The starting design is a 64-residue helical minibinder, and its target is a dual OB domain-containing protein, or possibly one domain of it.

Target: MFEKEIIIFANSVKNNKHCVAGKDIVTKEWIRAVSSVNGGALDDNIVIYENKGKFWKVKPLDRILIKFEKKSSLANQPENYLISNSPWETKFKIERNIVSDYLDKPDNLWLYDYNYIDRVNYNNIINNQYKINQSLYLIHVDFIKLYRKGRMNQSPQRRGRFIYNKIEYDLALTDPNFTNLIEENLKDKYLCISLGEEFQGYCYKIIACVI

Starting binder: SVVERLRRRFADATSSSAQNRVIDEAFDVAFELRRNGASPEELEEIRELILFMYRRYLEDSEAR

The two are predicted to dock like this:
């Protein structure tokens, strides 16, 4: 068992479970907190800390101490660390102006197949045709449009549309701060982009947090 | 060209809503061009137009 102090850059929600990720303050490397060696998402009662006799959910820009059992990498998510049963501890919240110190500078967002802007073929990951060195990026964009896209027989999906490093993207949005989204055009934002778990043969690229 | 048509429509747009619709269409064009294997030069042209229009759109919105 060991501990890491991290800056949280995502606490997104899918299927009533939390995906929490951040960067180690010492190494600046990504850490994805998981509930199992298979990359399990986290229950509500895990992603909290106590402060002044109250419990609070961790939020982006919180600096949190987490105790981990071990690194539990997956081919599509090499940054997975299995959490311990120990409570999480807040240290403080960082200011937005510090976020630029944690940026990643990928040439593109996992663009292995030119025709698939928002997803990566899972079989090509597990058979080692695509090497996933990072499943999370913190990037800066000059502009992003957040909107809802209609779907047949389902509620509209939240999406984000932007250009990063001269490439256009339109990705699913899971940031809980935008649960009531209609449409927003935003300037000068940091994005946490996550490569998700396998779903119907693909790992989807997801906007987990907008800062 | 489609890029020049979009540029003209953006310049002629009389509302933020009309400007935003041109930007949306430009994104749709960019995705279609990529899907159809357009040259790097064609893709650069539409991407630069999107960045130009979006920058102008946000500046106009903030000036209110």

The binder lays its second and third helices across target strands and neighbouring loops. In the middle, binder F27 and F31 rest on the stretch from target R161 to D170. On one flank, binder R34 and R47 pair with target E168. On the other, binder N20, D24, Y54 and L58 meet a patch formed by target F143, K145, N185 and K187. All structures and binding effects here come from computation, and none has been measured.

Step 1 is E45->A, which I'd call neutral for predicted binding. This binder position on helix 3 has no lasting contact with the target as either glutamate or alanine, so the starting design remains the current lead.

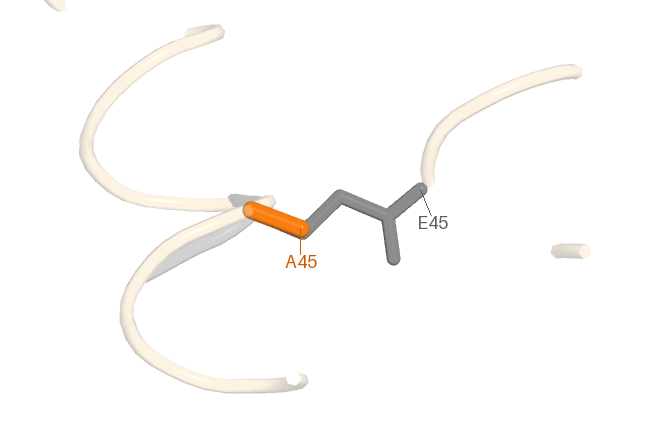
Binder substitution E45->A, with no target residue near enough to draw; in close-ups the old side chain is gray, the new one orange and target residues blue. Dashes in these pictures mark polar contacts in a single prediction; a bond that most other predictions lack is treated as absent in the text.

Step 2 makes R34->L, and with it the binder's modelled hold loosens greatly. From helix 2, arginine forms a salt bridge with target E168, hydrogen bonds to the Y114 backbone and lies against Y114 and I117. Leucine retains only the nonpolar contact with Y114, and hydrogen bonds to target N185 also disappear. The site seems to want arginine's reach and polar tip, so R34 stays.

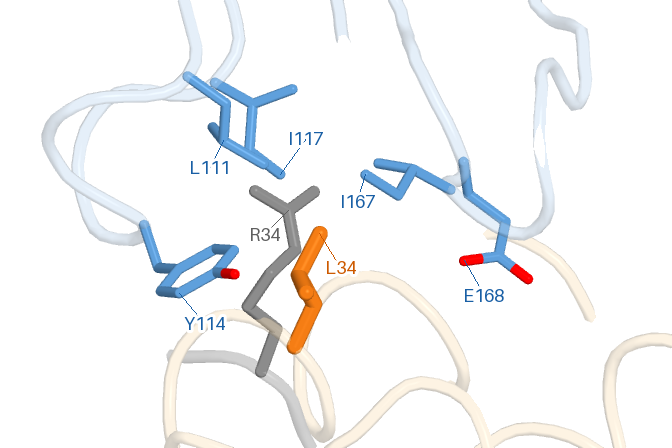
R34->L beside target Y114, I117 and E168.

In step 3, if F31->W/R55->Y were adopted, predicted binding would be badly compromised. Binder F31 nestles among target I117, E168, Y169 and D170, whereas tryptophan only grazes E168. Y55 gains contact with target F143. The larger ring may fit poorly at position 31, though the paired substitutions cannot be judged separately. Neither is kept.

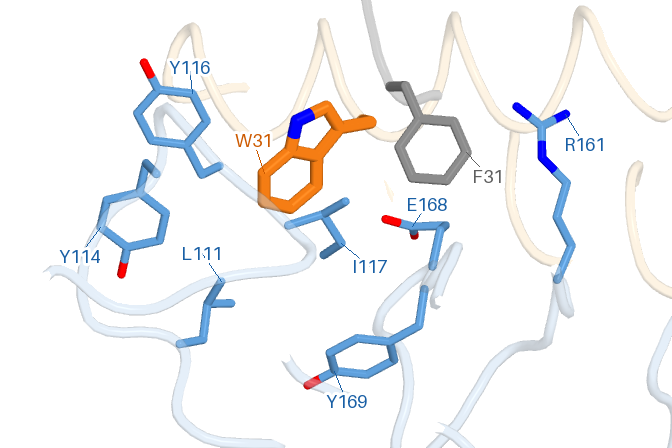
F31->W with target I117, R161, E168 and Y169.

Step 4 introduces R35->F/L43->Y, and the computed verdict is strongly destabilizing for binding. Position 35 skims target N115 either way. Binder L43 rests against target Y114, but tyrosine hardly reaches it, and the hydrogen bonds from binder R34 to Y114 and N20 to N185 are lost. The new rings may disturb how the helices sit, and both are dropped.

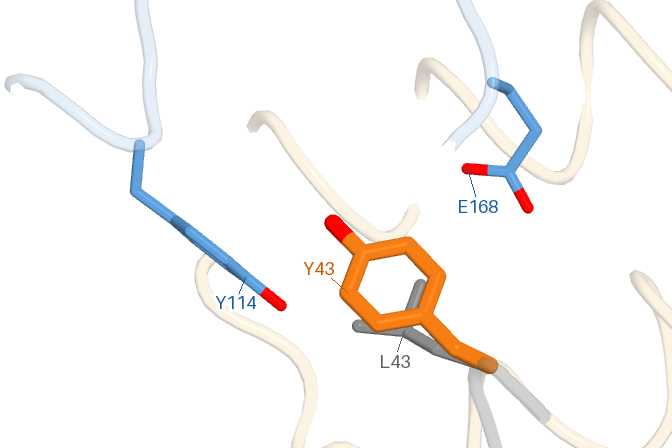
L43->Y near target Y114 and E168.

Step 5 is D24->N/F27->W, which I'd call a clear winner for predicted binding. On helix 2, D24 has a salt bridge with target K145, while N24 hydrogen bonds to both K145 and E183. An amide can donate as well as accept, which plausibly suits neighbours of opposite charge. W27 keeps phenylalanine's contacts with target R161, F162 and I163 but leaves E168, and binder N20 now reaches E183. The credit belongs to the pair, which enters the current lead.

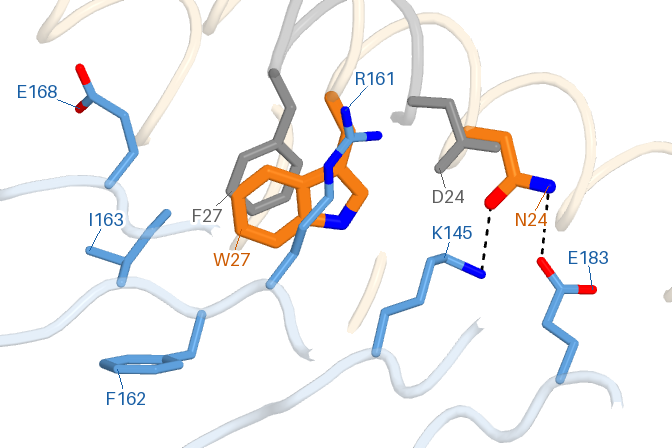
D24->N/F27->W with target K145, R161, F162, I163 and E183.

Step 6 makes D28->A/R47->L, and the modelled grip becomes much looser. Alanine gives up the salt bridge from binder D28 to target R161. On helix 3, L47 still touches target I163 and K166, but it cannot reproduce arginine's bridge to E168 or its hydrogen bond to the K166 backbone. Either loss could matter, and the current lead keeps both charged residues.

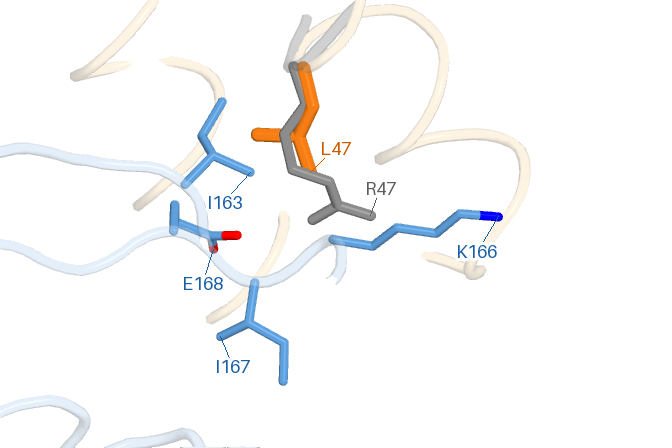
R47->L beside target I163, K166, I167 and E168.

In step 7, if F31->M/R47->Y were made, binding would be expected to suffer severely. The variant has no reliable modelled placement, so its contacts cannot be read. It removes both the ring lying on target Y169 and an arginine paired with E168, a plausible reason for the result. The current lead stands.

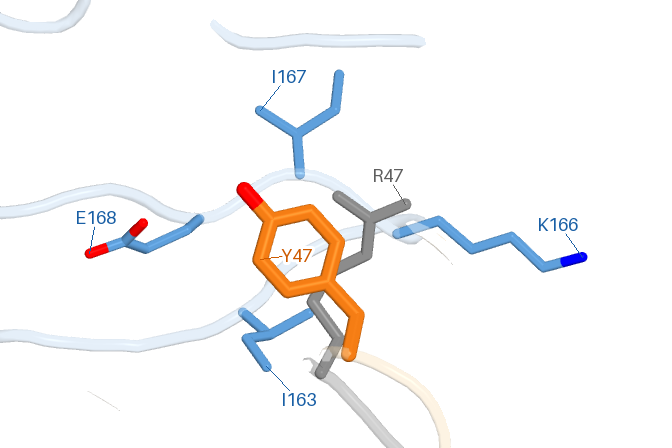
R47->Y with target I163, K166, I167 and E168.

Step 8 introduces A30->L, and the computed verdict is neutral for binding. In the current lead, this helix 2 alanine has no regular target partner. Leucine reaches target E168, but a nonpolar touch on a charged residue apparently adds little, and it is not carried forward.

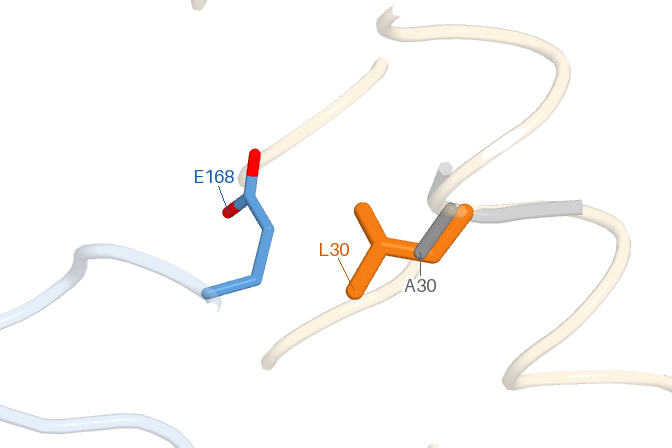
A30->L next to target E168.

Step 9 is W27->E, which I'd call a heavy loser for predicted binding. Binder W27 covers target R161, F162 and I163, while the glutamate variant cannot be placed with confidence. Even with R161 nearby, a small charged group is probably a poor replacement for a broad ring on this largely nonpolar surface. W27 stays.

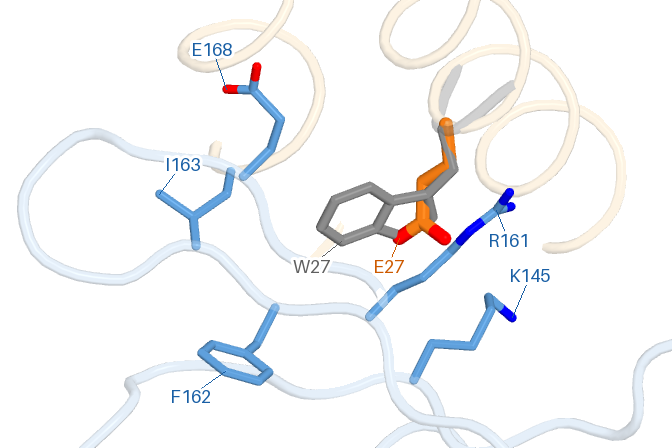
W27->E, laid onto the earlier design's pose, with target R161, F162 and I163.

Step 10 makes N20->F, and the modelled hold weakens sharply. From helix 2, asparagine hydrogen bonds to target E183 and N185. Phenylalanine lies against those residues and K145 without such bonds, and binder N24 also loses its bond to E183. Covering polar groups without giving them partners is the likely cost, so N20 is retained.

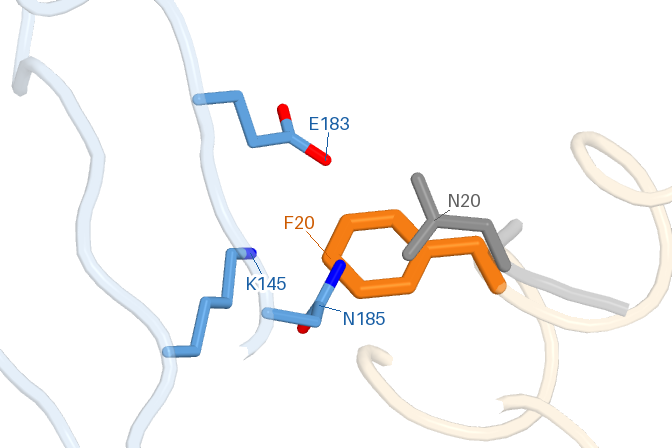
N20->F among target K145, E183 and N185.

In step 11, if R34->I/R55->T were adopted, predicted binding would be seriously impaired. Isoleucine merely brushes target E168, losing arginine's salt bridge and its links to Y114 and I117. Threonine also abandons the contact that binder R55 makes with target F143 in the current lead. The result agrees with step 2, though position 55 may contribute. Both are discarded.

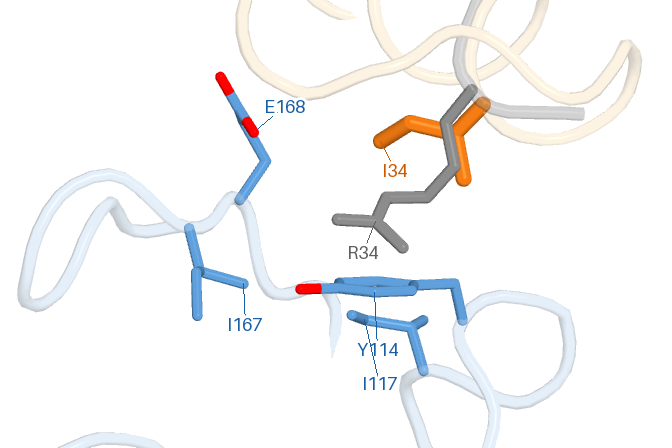
R34->I near target Y114, I117 and E168.

Step 12 introduces F31->M/R34->M, and the computed verdict is highly destabilizing for binding. M31 touches only target E168, where the ring also reaches R161, Y169 and D170. M34 lies against I117 and E168 but supplies neither the salt bridge nor the backbone hydrogen bond. Flexible nonpolar chains seem not to replace this combination of ring and charge, and the current lead is unchanged.

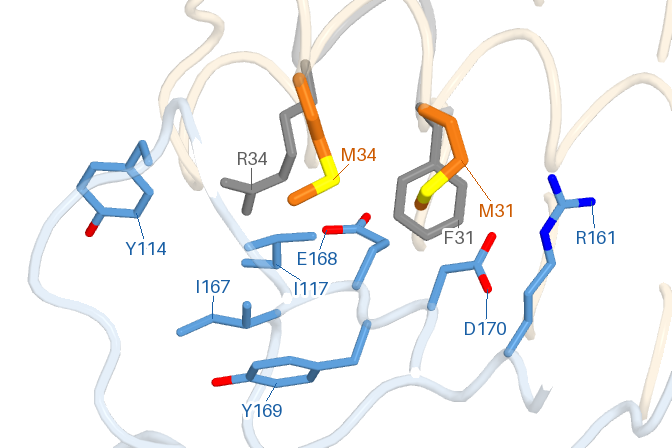
F31->M/R34->M with target Y114, I117, R161, E168, Y169 and D170.

Step 13 is S15->T, which I'd call neutral for predicted binding. Neither side chain engages the target from this binder loop. Binder A38 and P40 pick up contacts with target Y114 elsewhere, without evident benefit, so serine stays.

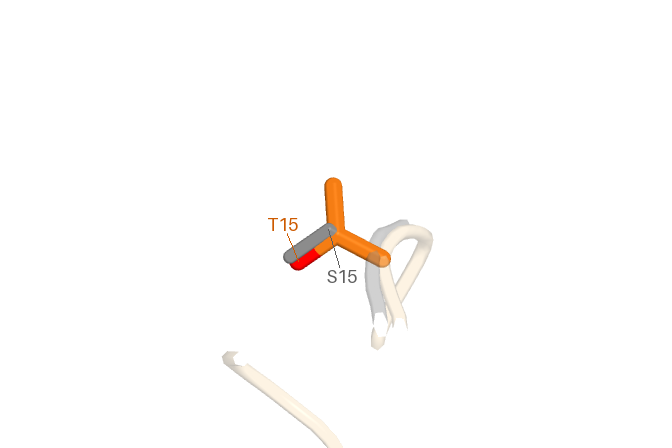
S15->T, with no target residue close enough to show.

Step 14 makes S17->D/L43->R, and the modelled hold remains about the same. Position 17 stays clear of the target. In the current lead, L43 only skims target Y114 and E168. R43 forms a salt bridge with E168, but binder R34 loses its own. One bridge appears simply to replace another, and the pair is not kept.

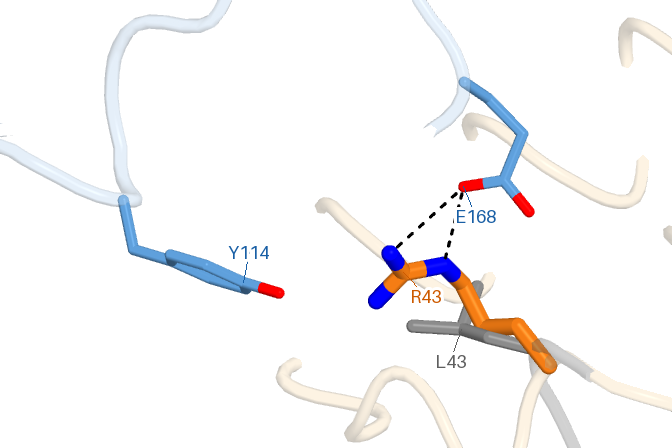
L43->R beside target Y114 and E168.

In step 15, if L58->F were made, predicted binding would be plainly improved. Late in helix 3, leucine contacts target F143, N185 and K187. Phenylalanine keeps these and adds L186, probably because its broad ring covers more of the strand surface. F58 joins the current lead.

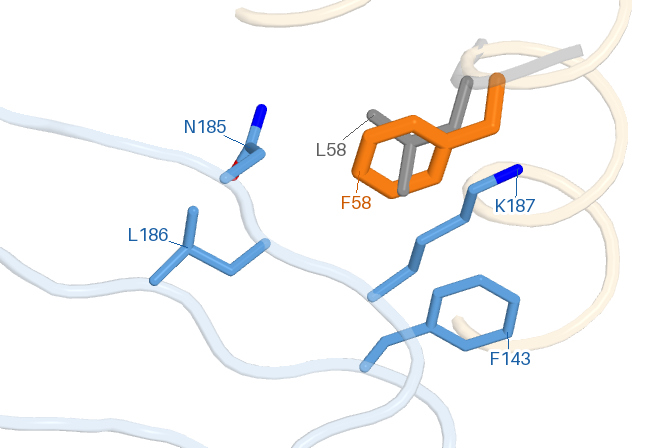
L58->F with target F143, N185, L186 and K187.

Step 16 introduces L51->I, and the computed verdict is neutral for binding. Both isomers sit against target F143 and I163. Binder W27 and I50 gain contact with F143 while R55 and F58 lose it, which looks like an even exchange. L51 remains.

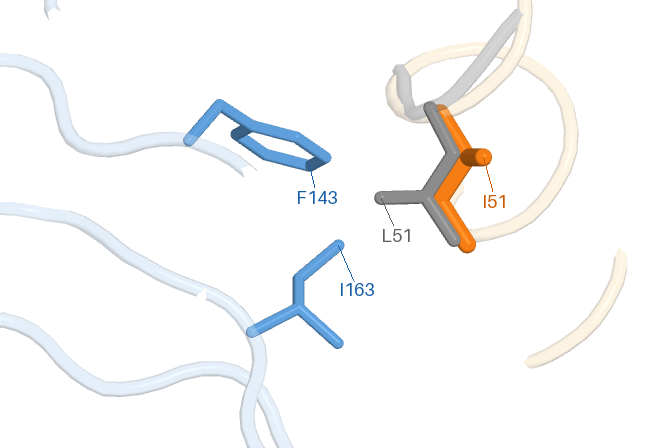
L51->I against target F143 and I163.

The best design overall carries D24->N/F27->W/L58->F. Its predicted binding is far better than that of the start, and its interface is modelled with confidence.

Final binder: SVVERLRRRFADATSSSAQNRVINEAWDVAFELRRNGASPEELEEIRELILFMYRRYFEDSEAR

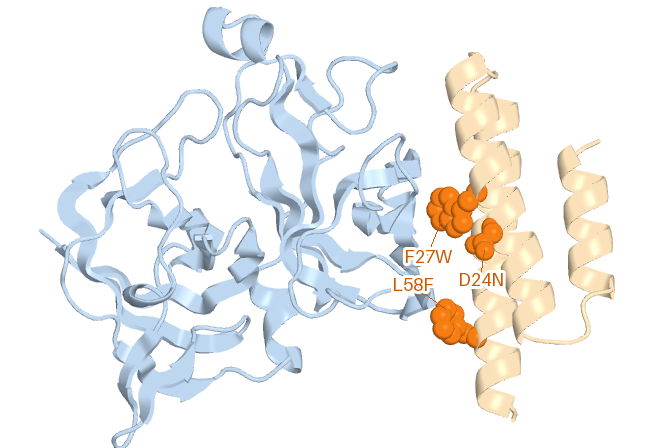
The final complex, with the target pale blue, the binder pale orange and side chains that differ from the start as orange spheres.

For this target, the predictions favor an aromatic centre with well-matched polar flanks. Binder position 27 suits a broad ring over target R161, F162 and I163, and position 58 prefers phenylalanine to leucine near L186. Phenylalanine at 31 is worth keeping, although its replacements appear only alongside other substitutions. Binder I50, L51 and Y54 complete the cover of target I163 and F143, with isoleucine tolerated at 51.

On the flanks, the predictions favor asparagine at binder 20, and at 24 in company with W27, facing target K145, E183 and N185. They favor arginine at 34 for target E168 and the Y114 backbone and, on less direct evidence, retaining R47 for E168 and D28 for R161. Avoid putting glutamate in place of the ring at 27 or trading the polar partners for nonpolar side chains, and expect little from positions such as 15, 17 and 45 that do not engage the target.